Redesigning a minibinder for a four helix bundle protein from Phycisphaerae

This site sets a mixed chemical problem. The target, a four helix bundle protein from Phycisphaerae, offers greasy side chains on its helices, but acidic and basic groups crowd around them. A binder must cover the first without mishandling the second. Everything said here about structure and binding comes from computational prediction, not from measurement.

Target sequence: MARGRLKPEFLERAESFSDRCVAVAEQLAADGRFLRIVEQLAAAGSSVGANLAEADEAMSTKDFRKCLAIATKELAETRFWLRLCIRRKWVPEGRLSSLLEELTEIKTIVGSILKGTQWESTKKPARSFTGRPIRETQSNARPAMESRRTSDLAI
Starting binder sequence: MSEEEIIARRKFIQGVLIILFRIKRKQGISSGDPEFNDILKSISKFAKEKLFSKSSLDELLKKFKKLAKNDEATIKELDKLFDEFKKKSS

Predicted complex (target, then binder):
């Protein structure tokens, strides 16, 4: 029995996040703010949940990575619009702080999953006949430190 | 590695990050906290490894429990998550 590629709890959080972004957009529209910005926030915010739902049902690792990459881009755009709302004082910063925290967490989780898929696509088992034997190790005790990846997660 | 193992690994990464951020919120831990960031870095390393050691997982769980302090519900959730992942990886 096939299961989805993402945890149900994470999908629920992504859907709730998208709903909250749409709610902010609805408030902006009710307040008479610029329709273009309202539309862009609603589109970017809702696309996060939609792309993660699509990733959950992806038929291949390639499609899964594509959905995650799109979700990452939509999260970055949503963050820009939410921060713009704060800078313009269109929404009290206190109302958006928990939404921006959730955005950061979702983006971190998506980024970590996406980084994990890199070795799946670039390293395949050796060929079968004249090549070197395929080596199998059950554990790799302590990998070398990777300074660049730490920097990516800190952002 | 089978597709099922890959999916289990991705779900494990999701689960540990969800719990980590929950601890951060519950305790008011700053983004610059060295213990929080050490765990985050350990998860990132685990995500990038093709293979992992059971001692690495045990050490990660120990760090999590230290960060969680007396939060018994979170500690139980961590134990369950790590046990389920270890079963699928063996």
């Amino acid at each position: 029995m096939a299961r989805g590629r993402l945890k149900p709890e994470f999908l629920e959080r992504a859907e709730s996040f998208s709903d909250r972004c749409v709610a902010v957009a609805e408030q902006l529209a009710a307040d008479g703010r610029f329709l273009r910005i309202v539309e862009q926030l609603a589109a970017a915010g809702s696309s996060v949940g939609a792309n993660l739902a699509e990733a959950d049902e992806a038929m291949s690792t390639k499609d899964f990575r594509k959905c995650l990459a799109i979700a990452t881009k939509e999260l970055a755009e949503t963050r820009f619009w939410l921060r713009l709302c704060i800078r313009r004082k269109w929404v009290p910063e206190g109302r958006l702080s928990s939404l921006l925290e959730e955005l950061t967490e979702i983006k971190t989780i998506v980024g970590s999953i996406l980084k994990g898929t890199q070795w799946e696509s670039t390293k395949k088992p050796a060929r079968s006949f004249t090549g070197r034997p395929i080596r199998e190790t059950q554990s790799n005790a302590r990998p070398a430190m990777e300074s660049r990846r730490t920097s990516d997660l800190a952002i | 590695m089978s597709e099922e193992e890959i999916i289990a690994r991705r779900k494990f990464i999701q689960g540990v990050l969800i719990i980590l951020f929950r601890i951060k919120r519950k305790q008011g831990i700053s983004s610059g906290d060295p213990e929080f960031n050490d765990i985050l870095k350990s998860i990132s390393k685990f995500a990038k490894e093709k293979l992992f050691s059971k001692s690495s997982l045990d050490e990660l769980l120990k760090k999590f429990k230290k960060l969680a302090k007396n939060d018994e519900a979170t500690i139980k959730e961590l134990d369950k998550l790590f046990d389920e992942f270890k079963k699928k990886s063996s």

On the target, F10, F64, I109 and I113 supply the greasy surface. E9, E101, E105 and E120 bring negative charge, while R5, K7, R13 and K115 bring positive charge, and W119 sits in a loop nearby. The 90-residue starting binder meets this site mostly with its first helix, helped by its N-terminus and by a stretch around positions 48 to 50. Each step below is compared with the reference, meaning the best design so far.

1. The first step makes two replacements in a binder loop, F to Y at position 52 and S to A at position 53. The Y52/A53 variant of the binder is predicted to lose a great deal of affinity, so the reference stays. Neither original residue has a steady contact with the target, and the variant yields no reliable bound model. The contacts therefore don't explain the loss. An effect on the binder's own fold is possible, but unproven.

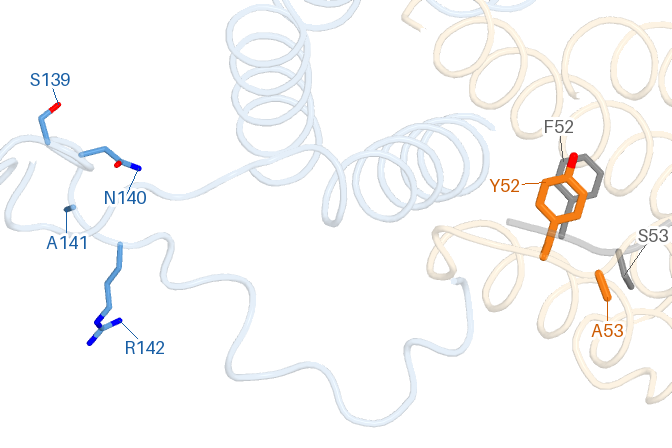
Close-up of F to Y at position 52 and S to A at position 53, with the old side chains gray, the new ones orange and target residues S139, N140, A141 and R142 blue. In every panel, a dashed line is a polar contact in that particular model; the text goes by what most predictions agree on, which may be fewer bonds.

2. Three replacements fall on the binder's first helix: R to F at position 10, Q to D at position 14 and F to R at position 21. Binding-wise, the triple variant is predicted to be severely impaired, and the reference stays. In the reference, R10 pairs with target E120 and lies against F64 and I113, Q14 bonds to the backbone of target K7, and F21 covers target E105 and T108. No dependable pose replaces these contacts. Perhaps the new charges at 14 and 21 suit the surface poorly, but the three effects can't be separated.

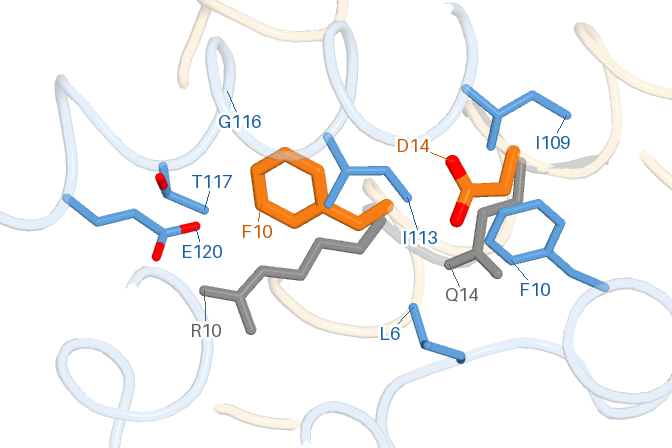
Close-up of R to F at position 10 and Q to D at position 14, laid onto the earlier design's pose, near target residues L6, F10, I109, I113, G116, T117 and E120.

3. One replacement, F to L at position 21, changes the middle of the first helix. The binder bearing L21 is predicted to fall far short of the reference, which stays. F21 rests against target E105 and T108, and with leucine the model no longer settles on a trustworthy pose. Leucine is greasy too, so the likely lack is the size and aromatic character of the ring.

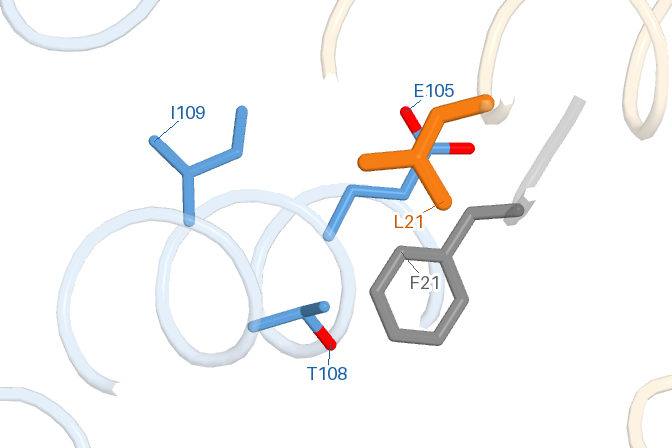
Close-up of F to L at position 21, near target residues E105, T108 and I109.

4. The next step pairs M to E at position 1 with F to L at position 21. The E1/L21 variant of the binder is predicted to lose much affinity, and the reference stays. M1 lies against target W119 and F21 against E105 and T108; the variant gives no firm pose for either. L21 alone already carries a large predicted loss, so this step says little about glutamate at position 1.

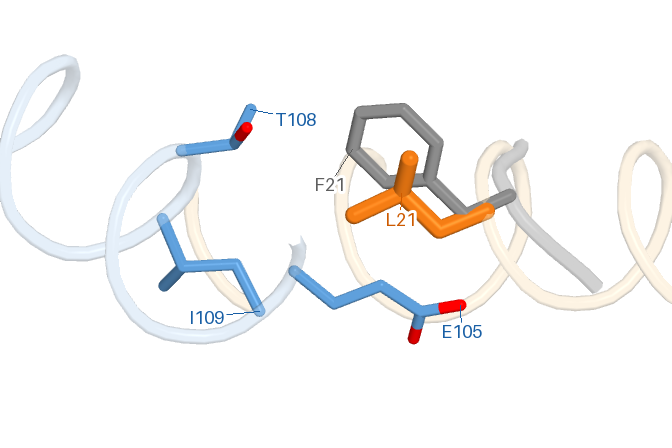
Close-up of F to L at position 21, as modelled in this double variant, near target residues E105, T108 and I109.

5. Here I becomes F at position 7, early in the first helix, and F becomes N at position 52, in the loop. Binding-wise, the F7/N52 variant is predicted to be much worse, and the reference stays. I7 leans on target R5, whereas F52 has no steady target contact. With no credible pose for the variant, the contacts can't say which replacement does the harm.

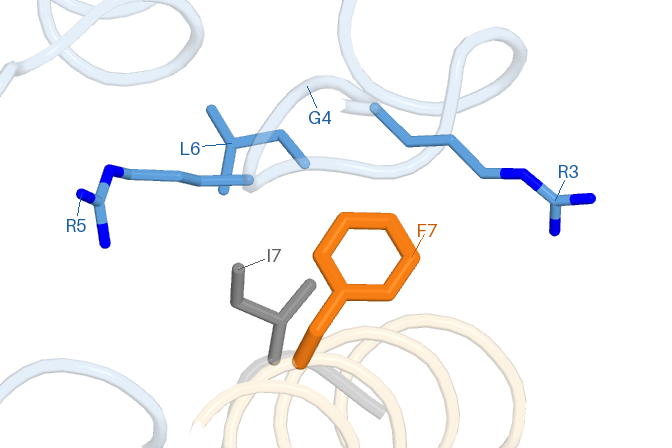
Close-up of I to F at position 7, laid onto the earlier design's pose, near target residues R3, G4, R5 and L6.

6. A single replacement, R to E at position 22, reverses a charge on the first helix. The binder bearing E22 is predicted to outperform the reference by a wide margin and becomes the new reference. The local contacts point the other way: R22 forms a salt bridge with target E9, while E22 places a second negative charge near it. The benefit must arise from something these contacts don't show.

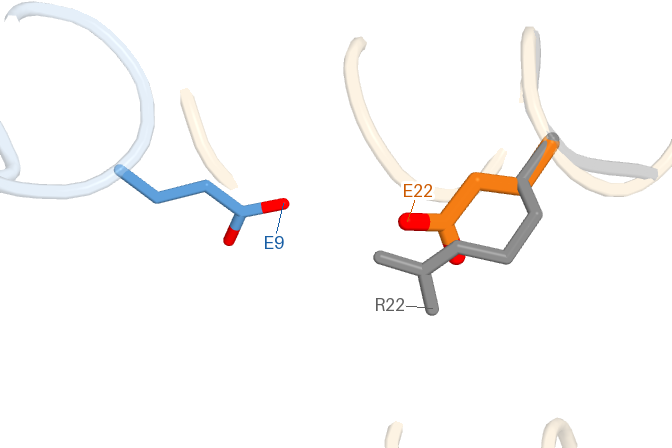
Close-up of R to E at position 22, with the old binder laid onto the new pose, near target residue E9.

7. Two replacements follow, K to Y at position 11 on the first helix and A to G at position 47 on the second. The Y11/G47 variant of the binder is predicted to lose affinity, and the reference stays. Y11 keeps K11's bond to the backbone of target G4, adds one to that of L6, and still lies against L6 and K7. G47 keeps only a faint touch on target G116. Elsewhere, E3 loses its salt bridge with target R5, and I7 its contact there. Those losses may outweigh the gain at position 11, though the pair can't be untangled.

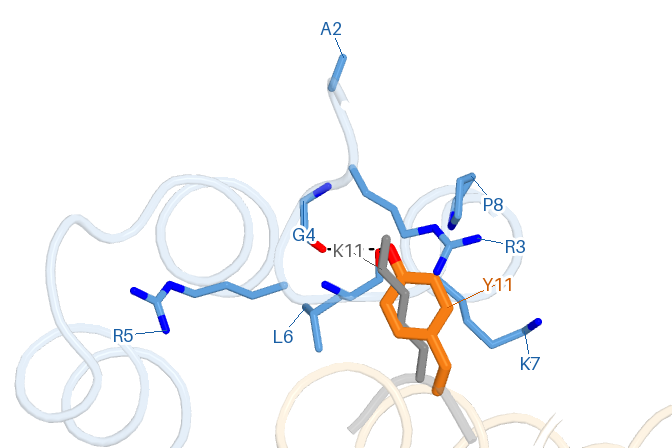
Close-up of K to Y at position 11, near target residues A2, R3, G4, R5, L6, K7 and P8.

8. V becomes A at position 16, on the first helix. Binding-wise, the A16 variant is predicted to be severely impaired, and the reference stays. Neither side chain has a steady contact with the target, so the interface offers no explanation. Alanine is smaller, and it may fill space less well within the binder itself.

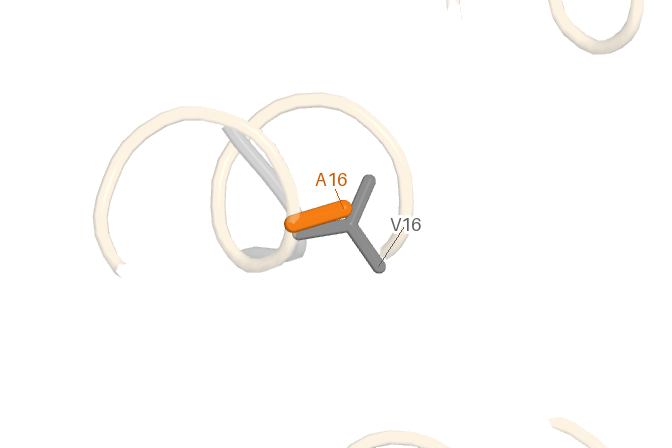
Close-up of V to A at position 16, where no target residue is close enough to be drawn.

9. This step combines E to Q at position 3, near the start of the first helix, with A to E at position 47 on the second. The binder bearing Q3 and E47 is predicted to do far worse than the reference, which stays. E3's salt bridge with target R5 disappears, as expected when glutamine removes the charge. E47 gains a hydrogen bond to target S112, but the whole pose shifts: R10 leaves I113, I13 leaves S112 and K48 leaves K115. Which replacement drives the shift is unclear.

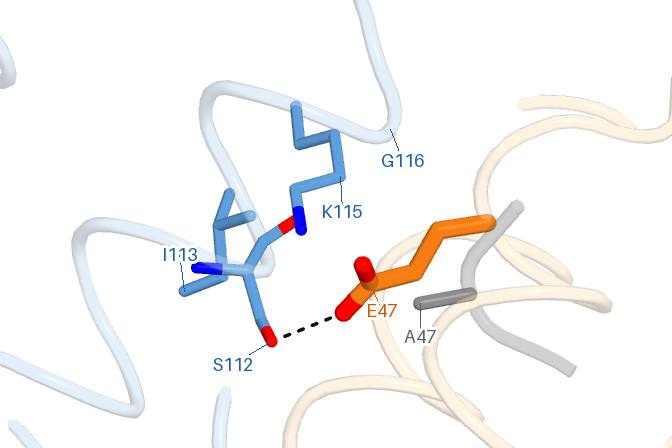
Close-up of A to E at position 47, near target residues S112, I113, K115 and G116.

10. Three replacements come together: I to E at position 7 and K to L at position 11 on the first helix, and K to A at position 48 on the second. The E7/L11/A48 variant of the binder is predicted to gain affinity, and all three are carried forward in the new reference. E7 forms a salt bridge with target R3. L11 and A48 make only light contacts, while M1 gains a backbone bond to target T122 and I6 reaches T117 and S121. In exchange, the salt bridges of E3 with R5 and of R10 with E120 are lost. A plausible reason is charge, since the set makes the binder less positive beside a basic part of the target, but no single replacement can claim the gain.

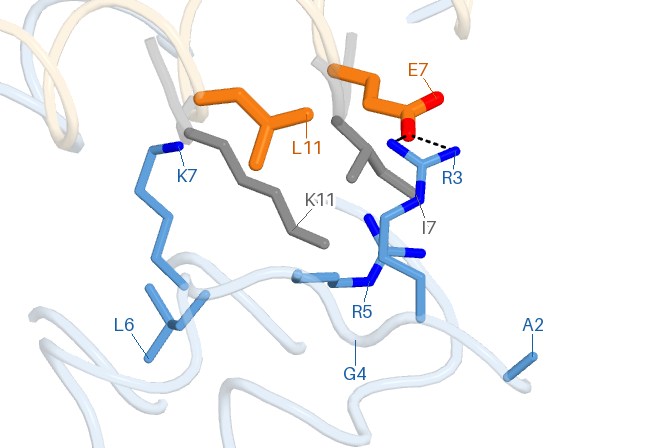
Close-up of I to E at position 7 and K to L at position 11, near target residues A2, R3, G4, R5, L6 and K7.

11. I becomes K at position 13, on the first helix. Binding-wise, the K13 variant is predicted to be drastically worse, and the reference stays. I13 rests against target S112 and I113, and the variant has no reliable pose. Lysine probably fails here because its charge is a poor partner for the greasy I113.

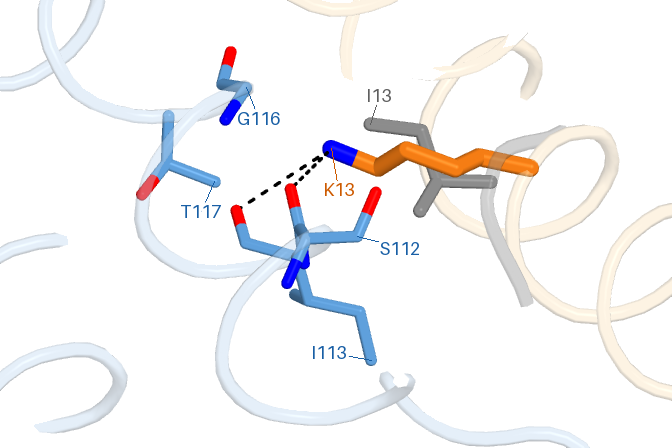
Close-up of I to K at position 13, near target residues S112, I113, G116 and T117.

12. Two replacements on the first helix exchange R for V at position 10 and I for L at position 18. The binder bearing V10 and L18 is predicted to outperform the reference, and both replacements are carried forward. R10 sits close to target R5, a like charge; V10 instead contacts F64 and I113. I18 touches only E9, whereas L18 reaches E9, F10, R13 and I109. E3 and I6 also gain contacts with target T61. The broader greasy contact probably helps, but the shares of the two replacements are unknown.

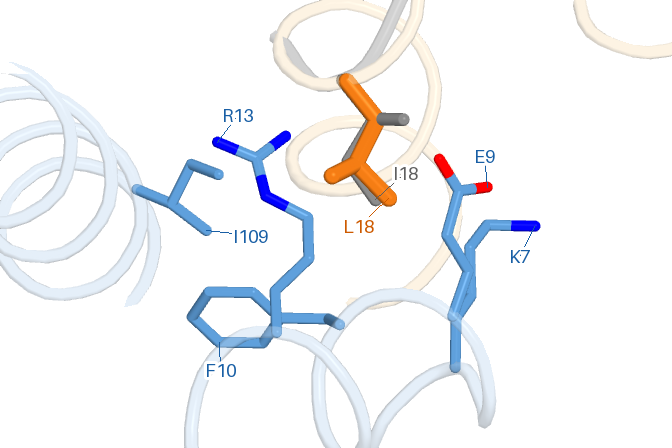
Close-up of I to L at position 18, near target residues K7, E9, F10, R13 and I109.

13. The replacements here are M to L at position 1, L to A at position 17 and A to H at position 48. The L1/A17/H48 variant of the binder is predicted to lose affinity, and the reference stays. L1 still meets target W119, but the backbone bond to T122 is gone. A17 keeps I109 and loses T108, and H48 loses A48's contact with K115. Smaller coverage at position 17 may contribute, though the three changes remain entangled.

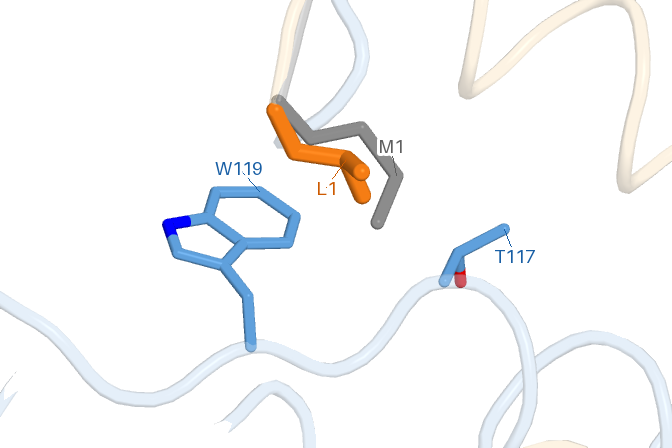
Close-up of M to L at position 1, with the old binder laid onto the new pose, near target residues T117 and W119.

14. E becomes D at position 3, which keeps the charge on a shorter side chain. Binding-wise, the D3 variant is predicted to be about unchanged, and the reference stays. E3 bonds to target T61 and S121; D3 keeps only the bond to S121. The retained acid may be enough, with the T61 bond adding little.

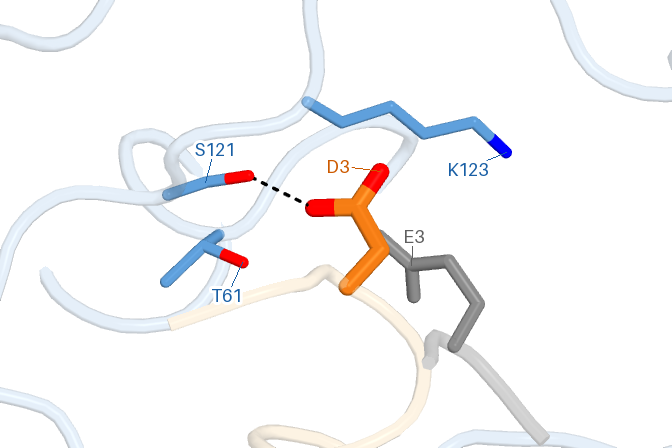
Close-up of E to D at position 3, near target residues T61, S121 and K123.

15. Three replacements add polar groups: L to Q at position 18, F to Q at position 21 and A to K at position 47. The binder bearing all three is predicted to underperform the reference, which stays. Q18 only grazes the residues that L18 covers. Q21 gains hydrogen bonds to target R13 and to the backbone of E105 but loses T108, and K47 comes near the like-charged K123. The pose also shifts, and S44 loses its bond to K115. Polar side chains probably replace the greasy contacts poorly, though the blame can't be divided.

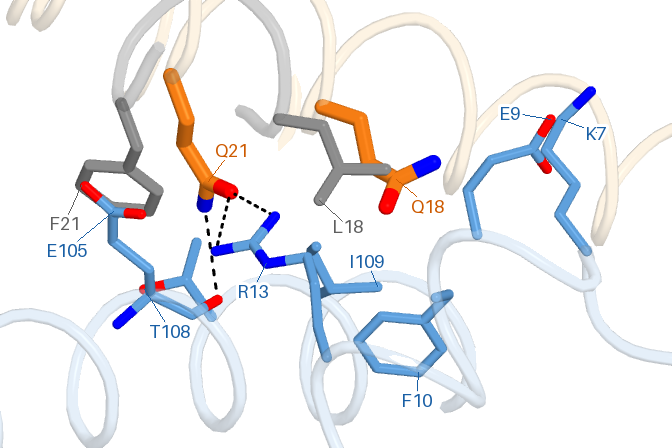
Close-up of L to Q at position 18 and F to Q at position 21, near target residues K7, E9, F10, R13, E105, T108 and I109.

16. This step replaces M with I at position 1, G with Y at position 15 and K with W at position 50. The I1/Y15/W50 variant of the binder is predicted to lose affinity, and the reference stays. I1 and W50 both still meet target W119, and Y15 gains a hydrogen bond to K7. Yet the pose shifts, costing M1's backbone bond to T122 and the contacts of E3 and I6 with T61. Added bulk may force that shift, but the responsible residue isn't identified.

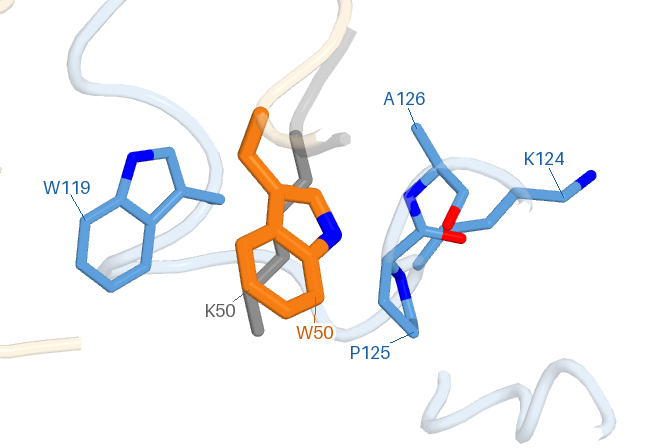
Close-up of K to W at position 50, with the old binder laid onto the new pose, near target residues W119, K124, P125 and A126.

17. R becomes F at position 25 on the first helix, and S becomes L at position 44 on the second. Binding-wise, the F25/L44 variant is predicted to be profoundly impaired, and the reference stays. R25 forms a salt bridge with target E105, and S44 a hydrogen bond with K115. Neither greasy replacement can make such a polar contact, which may be why no dependable pose emerges.

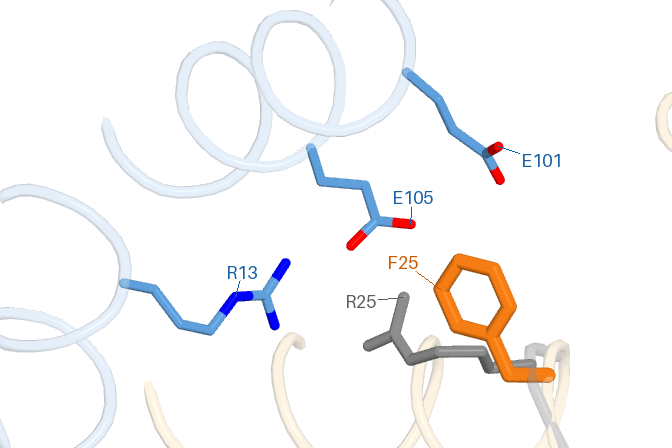
Close-up of R to F at position 25, laid onto the earlier design's pose, near target residues R13, E101 and E105.

18. I becomes V at position 6 on the first helix, and A becomes S at position 48 on the second. The binder bearing V6 and S48 is predicted to perform much like the reference, which stays. V6 exchanges contacts with target T61 and S121 for one with E120, while S48 still lies against K115. Both replacements are modest in size, which may be why little changes.

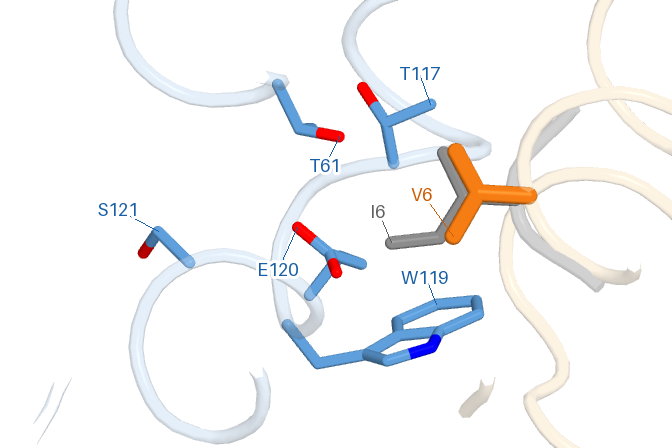
Close-up of I to V at position 6, near target residues T61, T117, W119, E120 and S121.

The best design overall is the reference set in step 12. It carries E7, V10, L11, L18, E22 and A48, and is predicted to bind far better than the starting design.

Final binder sequence: MSEEEIEARVLFIQGVLLILFEIKRKQGISSGDPEFNDILKSISKFAAEKLFSKSSLDELLKKFKKLAKNDEATIKELDKLFDEFKKKSS

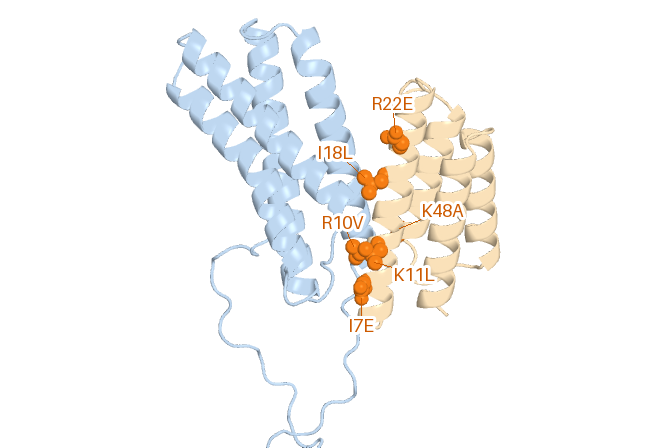
The whole final complex, with the target pale blue, the binder pale orange and the side chains that differ from the start shown as orange spheres.

What this target wants from a binder, as far as the predictions show, is a greasy stripe on the first helix with charges placed around it. The firmest lessons come from single replacements. Position 21 favors phenylalanine against E105, T108 and I109, since leucine alone is not enough. Position 13 favors isoleucine beside I113, and lysine is to be avoided. Position 16 favors valine although it has no steady target contact, and position 22 favors glutamate for reasons the contacts leave open. At position 3, either acid serves.

Other lessons are less certain because edits came together. Valine at 10 and leucine at 18 suit the greasy patch formed by F10, F64, I109 and I113, and leucine at 17 adds to it. Glutamate at 7 and leucine at 11 appear to suit the basic stretch around R3, R5 and K7. Arginine at 25 matches E105, and serine at 44 matches K115. Position 48 seems to accept small residues, and alanine at 47 is the safer choice, since glycine, glutamate and lysine there all appear in losing sets. Methionine at 1 and lysine at 50 both meet W119, and no set that changes them improves the prediction.

The predictions favor leaving the loop at 52 and 53 alone, keeping polar groups out of the greasy stripe, and being wary of replacements that shift the whole pose, even when they add a new hydrogen bond.